Shaping a nanobody against a Bifidobacterium KTSC domain-containing protein

How does a binder cover oily side chains without stranding the charges beside them? This site on a KTSC domain-containing protein from Bifidobacterium poses that problem: its helical surface mixes aromatic, acidic and basic residues, next to a strand bearing leucines.

The target sequence is: MSNLLEANGLRLGYTAKTVTVVEPATGFKIVFNNDGTVRSNTFPDEALPLVKGYFKRSYPFVEDARAVDREYA

The starting nanobody (VHH) is: EVQLVESGGGVVQPGGSLRLSCAASGFTFRNHAMSWVRQAPGKGPEWVSSIAGRTGYTLYADSVKGRFTISRDNSKNTLYLQMNSLRPEDTALYYCAKELLLGLSADYSSQGTLVTVSS

Predicted structure:
Amino acid sequence: MSNLLEANGLRLGYTAKTVTVVEPATGFKIVFNNDGTVRSNTFPDEALPLVKGYFKRSYPFVEDARAVDREYA
Amino acid sequence: EVQLVESGGGVVQPGGSLRLSCAASGFTFRNHAMSWVRQAPGKGPEWVSSIAGRTGYTLYADSVKGRFTISRDNSKNTLYLQMNSLRPEDTALYYCAKELLLGLSADYSSQGTLVTVSS
């Protein structure tokens, strides 16, 4: 999994099929499918709107990084 | 080796404008997202803005949205931050960062460029 974005205490990484957000201070983790549905989650329910918002805003960076990966594959 | 050199800081009055530059070398600039981060006296680092390498998609912290504009020129390996409507709380040392800023654990090897907003 490639790390791509770390801001506000959250780290974002990706694979070809998934995007993962981790909070390193707590170890909380959420895995999104590319369509935004949740594959797995250990964040508390009250944090979900924040981490889902972070995913949505950051997703274009994931697409940009995947385009680079495909060029050099 | 990666080198990032910031410039364009200075002293301005509230409401003023500055444009920061970041000259990059040692990596394929267009392949990497770039970020601006600032650190005010006595505080930890604060992410300001990021821009994607290929698409130029931008993202801003709420505190600067509408006032700051991040841009890049991939032909010149240069990142920019246009800062308008500056406020005293924007006073900070500004750094650029390759990819993501590891804000809590980032190792800043560059000097940054100082912005002071004071009447």

However plausible they look, all structures and binding effects here are computed predictions, not measurements. Numbering runs sequentially along each chain, without an antibody scheme. Each trial alters the template, meaning the best design so far, and every change is on the binder.

1. Binder Tyr57 lies against target Pro60 and Phe61 and hydrogen-bonds to the backbone of target Arg57, while Leu101 grazes target Glu6. Would p.Tyr57Arg with p.Leu101Ile be a step backward? Prediction: yes, binding worsens greatly, and no reliable pose emerges. A new positive charge near target Arg57 may be unwelcome, but the two changes cannot be separated.

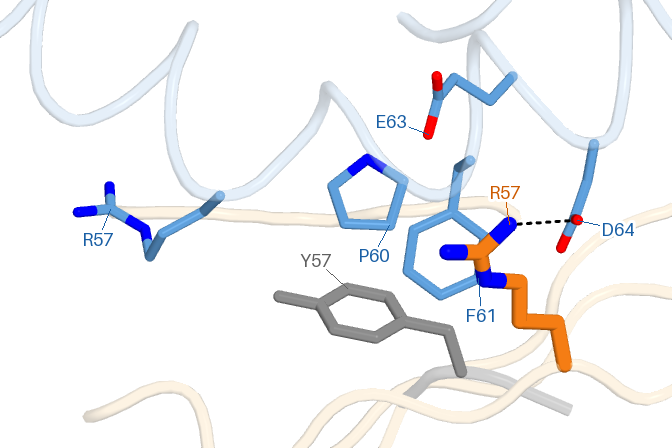
Change p.Tyr57Arg is shown with the old side chain gray, the new one orange, and target residues including Arg57, Pro60 and Phe61 blue. Each close-up shows one of several predicted models, with close polar atoms joined by dashes; some don't hold up in repeat predictions, and the text doesn't count them.

2. Binder Ile51 brushes target Phe61, Tyr57 and Leu59 both meet target Arg57 and Phe61, and Leu101 skims target Glu6. Is combining p.Ile51Trp, p.Tyr57Ser, p.Leu59Gln and p.Leu101His neutral for binding? Prediction: no, it is severely detrimental. The binder has no dependable placement, perhaps because polar replacements weaken the cover over target Phe61, or because tryptophan strains the fold.

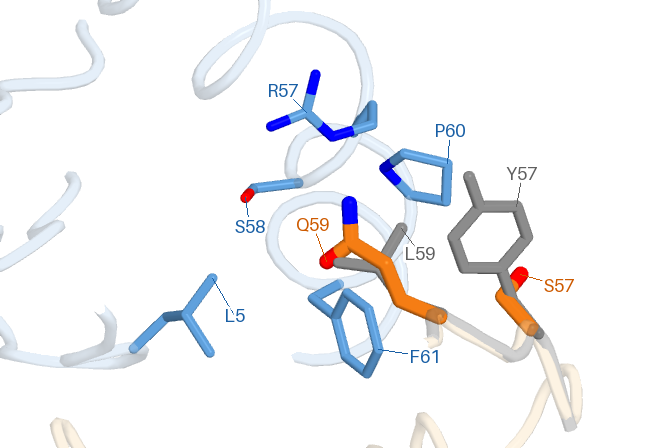
Changes p.Leu59Gln and p.Tyr57Ser are overlaid on the template's pose, near target Arg57, Pro60 and Phe61.

3. Binder Ser50 rests on target Phe61, and the Thr55 backbone hydrogen-bonds to target Asp64. Imagine the template with only p.Ser50Leu and p.Thr55Arg added. How would affinity compare? Prediction: much lower, with no trustworthy complex. Both replacements are larger, so crowding is a reasonable guess.

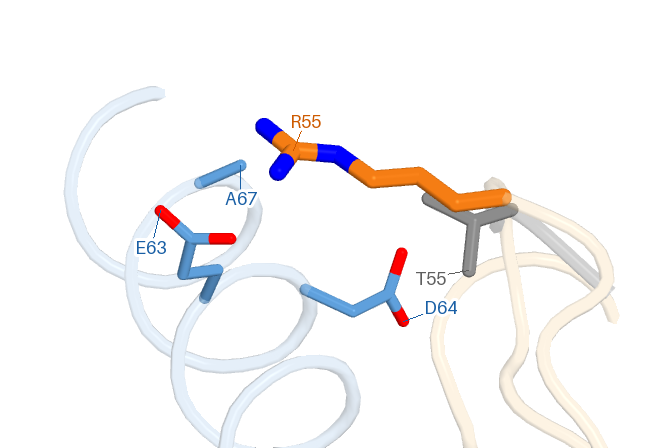
Change p.Thr55Arg appears beside target Glu63, Asp64 and Ala67.

4. Binder Asn31 touches target Val68 and hydrogen-bonds to target Tyr72. Ala33 meets target Phe61, Leu100 meets target Leu4 and Leu5, and Leu104 lacks a regular partner. Would p.Asn31Tyr, p.Ala33Val, p.Leu100Val and p.Leu104Ser set the binder back? Prediction: no, it is more like standing still, and the template stays. Tyr31 lies against target Val68, Glu71 and Tyr72, Val33 keeps target Phe61, Val100 meets target Asn3 and Leu4, and Ser104 remains free. New packing may offset the lost hydrogen bond.

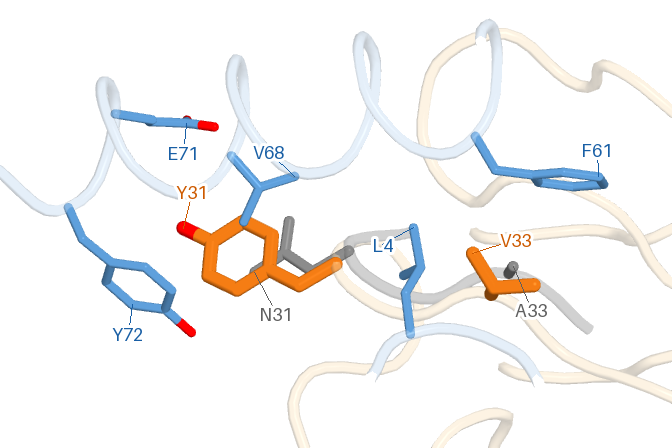
Changes p.Asn31Tyr and p.Ala33Val are drawn with target Phe61, Val68, Glu71 and Tyr72.

5. Binder Ala52 sits against target Phe61 and Asp64, and Leu100 against target Leu4 and Leu5. Is p.Ala52His with p.Leu100Trp neutral? Prediction: no, it is highly detrimental, leaving the binding geometry unresolved. Either ring may need more room than the interface offers.

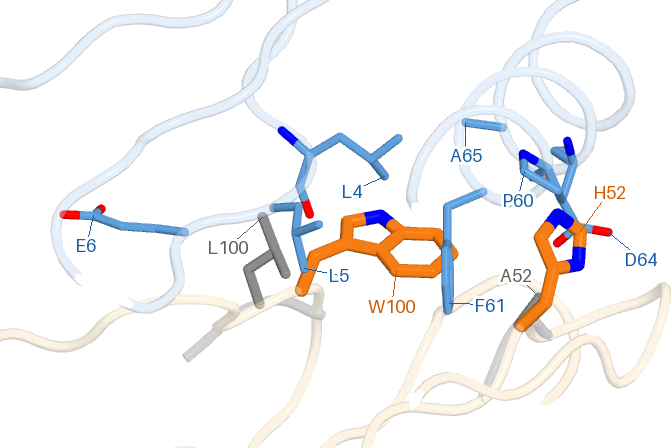
Changes p.Leu100Trp and p.Ala52His are overlaid on the template's pose, by target Leu4, Leu5, Phe61 and Asp64.

6. Binder Thr55 holds target Asp64 through a backbone hydrogen bond. Picture a version differing only by p.Thr55Ser. How would its affinity compare? Prediction: higher, and this becomes the template. Ser55 keeps the backbone bond and adds one from its side chain to the same aspartate. Shedding threonine's methyl group probably lets the hydroxyl approach the carboxylate more comfortably.

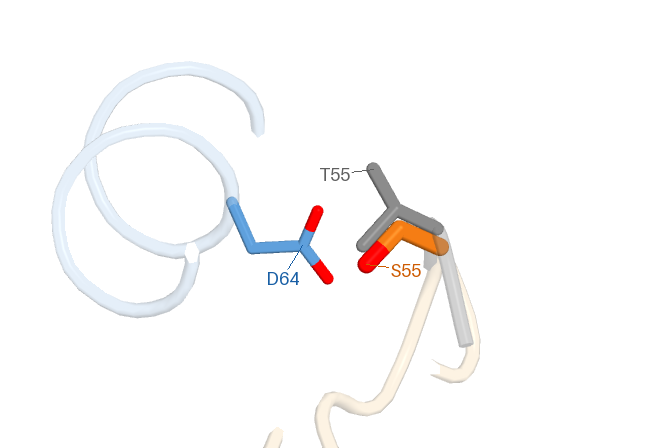
Change p.Thr55Ser is shown beside target Asp64.

7. Binder Ala52 nestles against target Phe61 and Asp64. Would p.Ala52Ile be a step backward? Prediction: yes, binding worsens sharply, and no credible pose remains. This change stands alone, so it suggests a space too tight for bulk, which would also fit the histidine in trial 5.

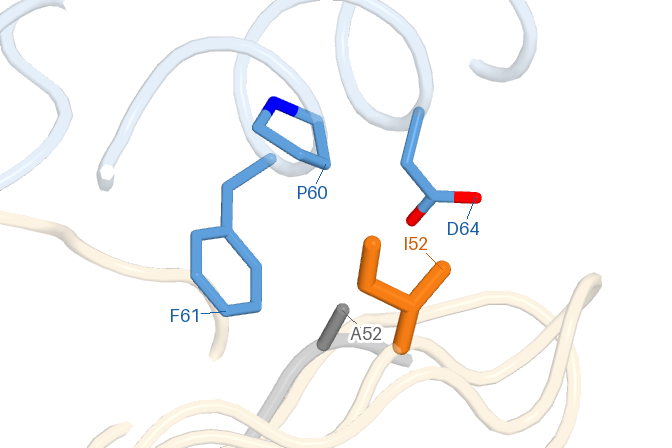
Change p.Ala52Ile appears among target Pro60, Phe61 and Asp64.

8. Binder Asn31 contacts target Val68 and Tyr72, hydrogen-bonding to the latter. Is p.Asn31Phe neutral for binding? Prediction: no, it is detrimental. Phe31 touches both residues but cannot make the hydrogen bond, a likely cost. Tyrosine also loses that bond in trial 4, where its reach to target Glu71 or the accompanying changes may compensate.

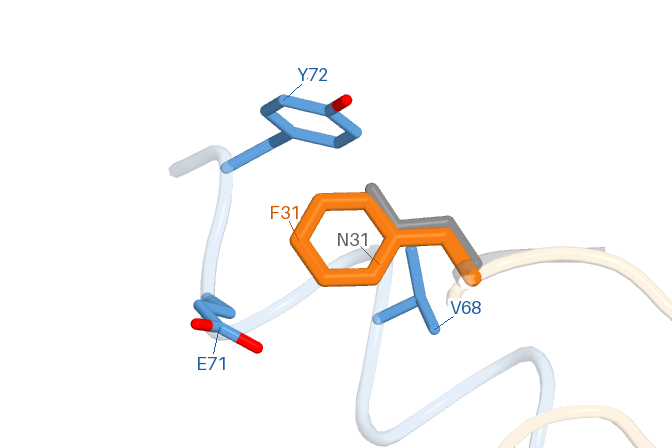
Change p.Asn31Phe faces target Val68, Glu71 and Tyr72.

9. Binder Tyr57 and Leu59 together cover target Arg57, Pro60 and Phe61. Leu101 grazes target Leu5 and Glu6, and Leu104 has no lasting contact. How would affinity compare after p.Tyr57Met, p.Leu59Phe, p.Leu101Tyr and p.Leu104Phe? Prediction: far lower, without a convincing pose. Flat rings may fit poorly where branched leucines sit, though no single change can be blamed.

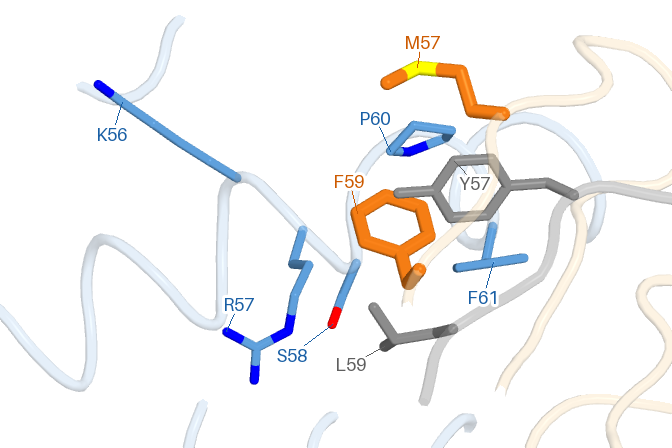
Changes p.Leu59Phe and p.Tyr57Met are drawn near target Arg57, Pro60 and Phe61.

10. Binder Gly53 only brushes target Asp64, as Glu99 does target Leu4. Would p.Gly53Ala with p.Glu99Lys be a step backward? Prediction: no, a step forward, and both enter the template. The Ala53 backbone hydrogen-bonds to target Asp64, and Lys99 bonds to the backbone of target Glu6. The binder shifts: its Arg30 reaches target Tyr72 and its Leu102 reaches target Leu5 and Arg57, while its Ala33, Trp47 and Arg54 give up some packing. Alanine may steady the loop, but either change could supply the gain.

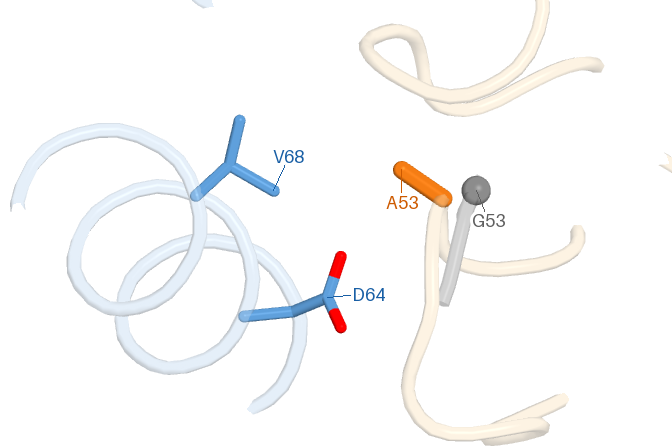
Change p.Gly53Ala is shown with target Asp64 and Val68.

11. Binder Tyr57 leans on target Pro60 and Phe61, and Leu104 now lies among target Leu5, Ala7, Asn8 and Tyr54. Is p.Tyr57Glu with p.Leu104Phe neutral? Prediction: no, it is detrimental. Glu57 keeps the same neighbours, but Phe104 disengages, and the shifted pose loses contacts with target Val68 and Tyr72. Those losses, or placing a charge against nonpolar rings, could explain the decline.

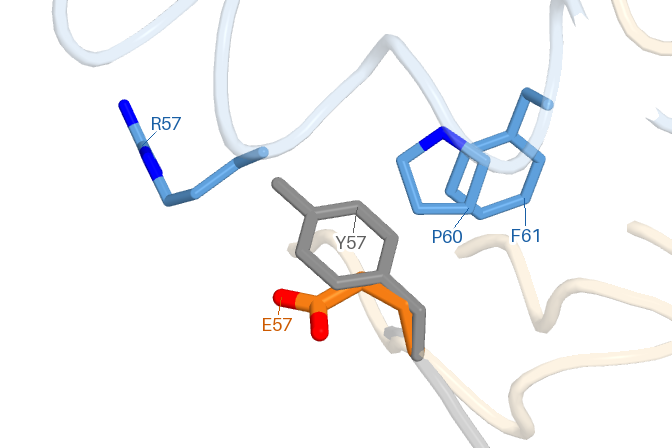
Change p.Tyr57Glu appears by target Arg57, Pro60 and Phe61, with the old binder overlaid on the new pose.

12. Binder Arg54 forms a salt bridge with target Glu71, lies along target Val68 and bonds through its backbone to target Asp64. Imagine p.Arg54Asn alone. How would affinity compare? Prediction: much lower, with no secure placement. Short, uncharged asparagine presumably cannot replace a side chain that spans a hydrophobic patch to reach an acid.

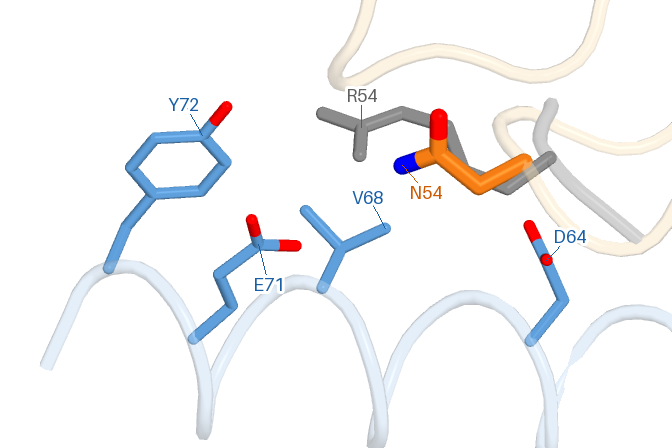
Change p.Arg54Asn is drawn with target Asp64, Val68, Glu71 and Tyr72.

13. Binder Tyr57 covers target Pro60 and Phe61, and Lys99 bonds to the backbone of target Glu6. Leu100 meets target Leu4 and Phe61, while Leu102 meets target Leu5, Arg57, Ser58 and Phe61. Would p.Tyr57Ala, p.Lys99Glu, p.Leu100Gln and p.Leu102Arg be a step backward? Prediction: no, a step forward, and all are carried into the template. Ala57 keeps tyrosine's partners, Glu99 rests on target Leu5, Gln100 skims target Asn3 and Leu4, and Arg102 has no stable contact. The pose moves, returning Ala33 to target Phe61 and setting Trp47 against target Ala7 and Asn8, while loosening contact with target Tyr72. Better overall seating may outweigh the lost leucine contacts.

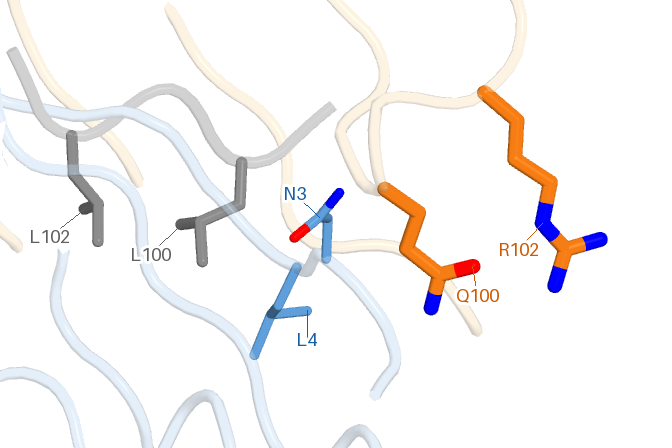
Changes p.Leu102Arg and p.Leu100Gln appear with target Asn3 and Leu4, the old binder overlaid on the new pose.

14. Binder Ser55 hydrogen-bonds to target Asp64 through both backbone and side chain. Is p.Ser55Thr neutral for binding? Prediction: no, it is strongly detrimental. Thr55 retains both bonds and also presses against that aspartate, while binder Asn31 loses its bond to target Tyr72. Read with trial 6, this suggests that the methyl group disturbs the fit, although the contacts hardly explain so large a drop.

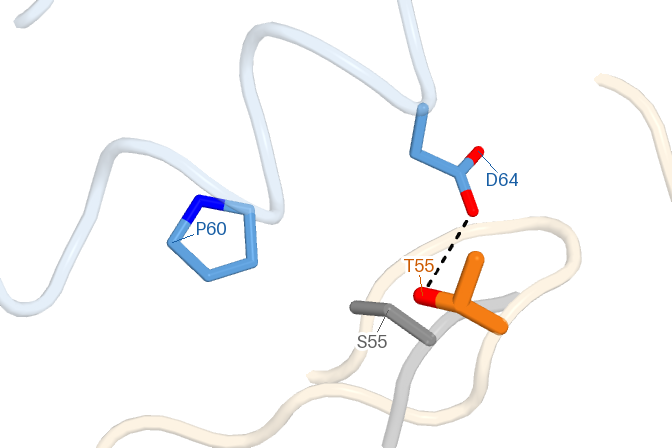
Change p.Ser55Thr is shown near target Pro60 and Asp64.

15. Binder Thr28 grazes target Tyr72, and Thr58 grazes target Phe61. Arg54 engages target Asp64 and Glu71, and Glu99 touches target Leu5. How would affinity compare with p.Thr28Ile, p.Arg54Val, p.Thr58Gly and p.Glu99Asp? Prediction: far lower. Val54 keeps only the backbone bond to target Asp64, and the other new residues lack steady partners. The displaced binder gains hydrogen bonds to target Asn8 but loses the Ser55 backbone bond to target Asp64. Given trial 12, the missing salt bridge is a plausible contributor.

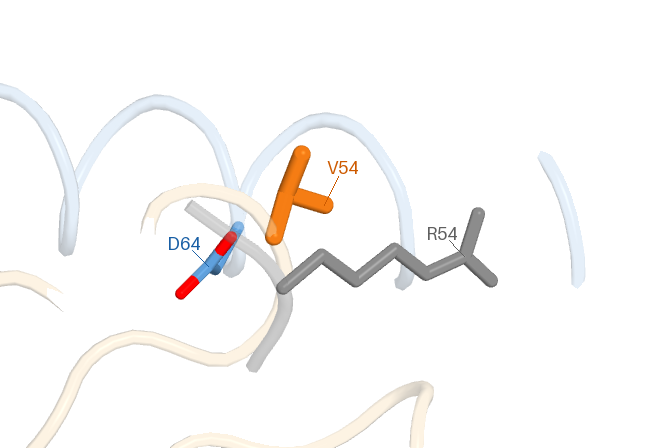
Change p.Arg54Val appears beside target Asp64, with the old binder overlaid on the new pose.

16. Binder Ile51 has only glancing contact with target Phe61, as Leu101 has with target Asn3. Would p.Ile51Leu with p.Leu101Gly set the binder back? Prediction: yes, binding worsens greatly. Leu51 still brushes target Phe61, and Gly101 skims target Tyr14, Ala65 and Asp69. Despite gains elsewhere, Asn31 loses target Val68 and Tyr72, and Ser55 loses its backbone bond to target Asp64. The replaced residues may support loop shape.

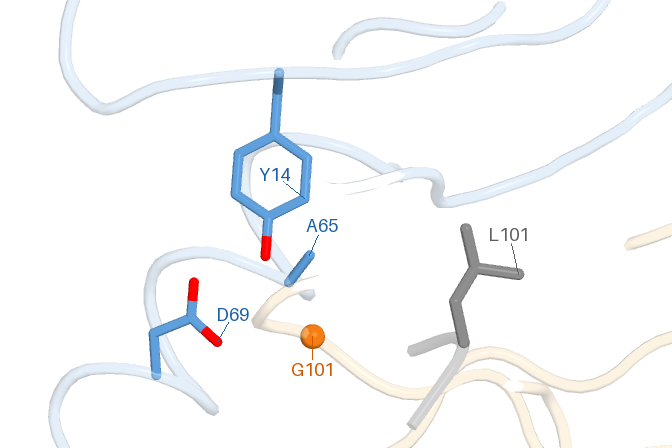
Change p.Leu101Gly is drawn with target Tyr14, Ala65 and Asp69, the old binder overlaid on the new pose.

17. Binder Asn31 engages target Val68 and Tyr72, Ala33 and Ser50 adjoin target Phe61, and the Ala53 backbone bonds to target Asp64. Is combining p.Asn31Ile, p.Ala33Tyr, p.Ser50Met and p.Ala53Lys neutral? Prediction: no, it is severely detrimental, and the complex cannot be placed reliably. Enlarging several small residues probably overfills the centre of the interface.

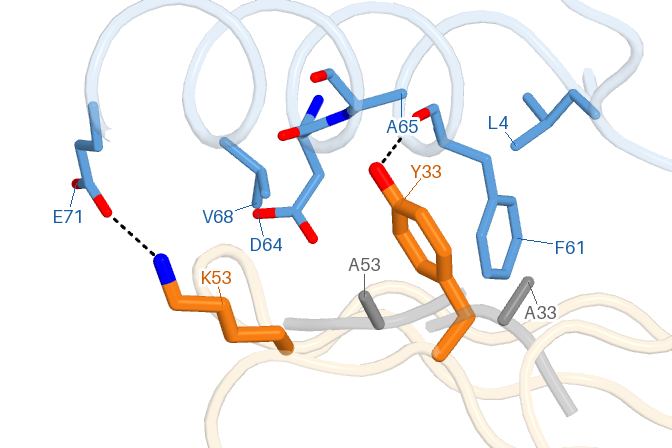
Changes p.Ala33Tyr and p.Ala53Lys appear near target Phe61, Asp64 and Val68.

18. Binder Ser35 just reaches target Leu5, and Glu99 lies against it. Imagine a version differing only by p.Ser35His and p.Glu99Trp. How would affinity compare? Prediction: much lower. His35 still grazes target Leu5, Trp99 meets target Leu4, and binder Leu59 gains contact with target Leu5. These contacts do not explain the loss.

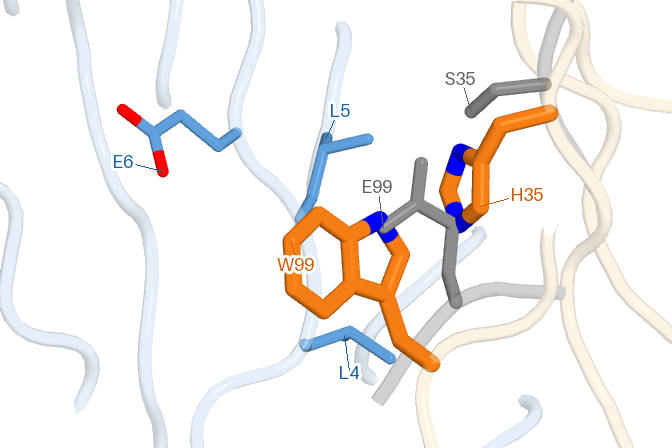
Changes p.Glu99Trp and p.Ser35His are shown with target Leu4, Leu5 and Glu6.

The best design is the template from trial 13, predicted to bind far better than the start. It carries p.Gly53Ala, p.Thr55Ser, p.Tyr57Ala, p.Leu100Gln and p.Leu102Arg, with binder Glu99 restored.

Its sequence is: EVQLVESGGGVVQPGGSLRLSCAASGFTFRNHAMSWVRQAPGKGPEWVSSIAARSGATLYADSVKGRFTISRDNSKNTLYLQMNSLRPEDTALYYCAKEQLRGLSADYSSQGTLVTVSS

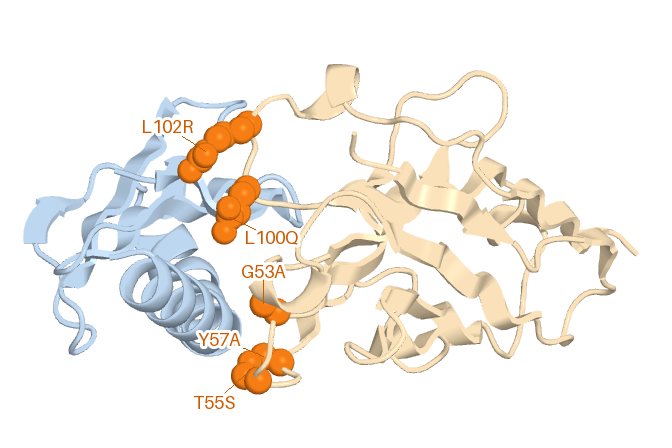
The final complex shows the target pale blue, the binder pale orange, and side chains differing from the start as orange spheres.

So what does this target want? The predictions favor compact binder residues around target Phe61, namely Ala33, Ser50, Ala52 and Ala57, with Leu59 alongside. They favor backbone hydrogen bonds from binder positions 53 to 55 to target Asp64, with serine at 55 adding its hydroxyl and arginine at 54 reaching target Glu71. At the edges, they favor polar Asn31 bonding to target Tyr72, aromatic Trp47 against target Ala7 and Asn8, and Glu99 against target Leu5, though the last two are never tested alone.

Single changes argue against isoleucine at binder position 52, threonine at 55, asparagine at 54 and phenylalanine at 31. Grouped changes caution, less specifically, against crowding the centre or assuming that lightly contacting residues are free to vary. Overall, the predictions favor a close fit and well-placed polar groups over added hydrophobic bulk.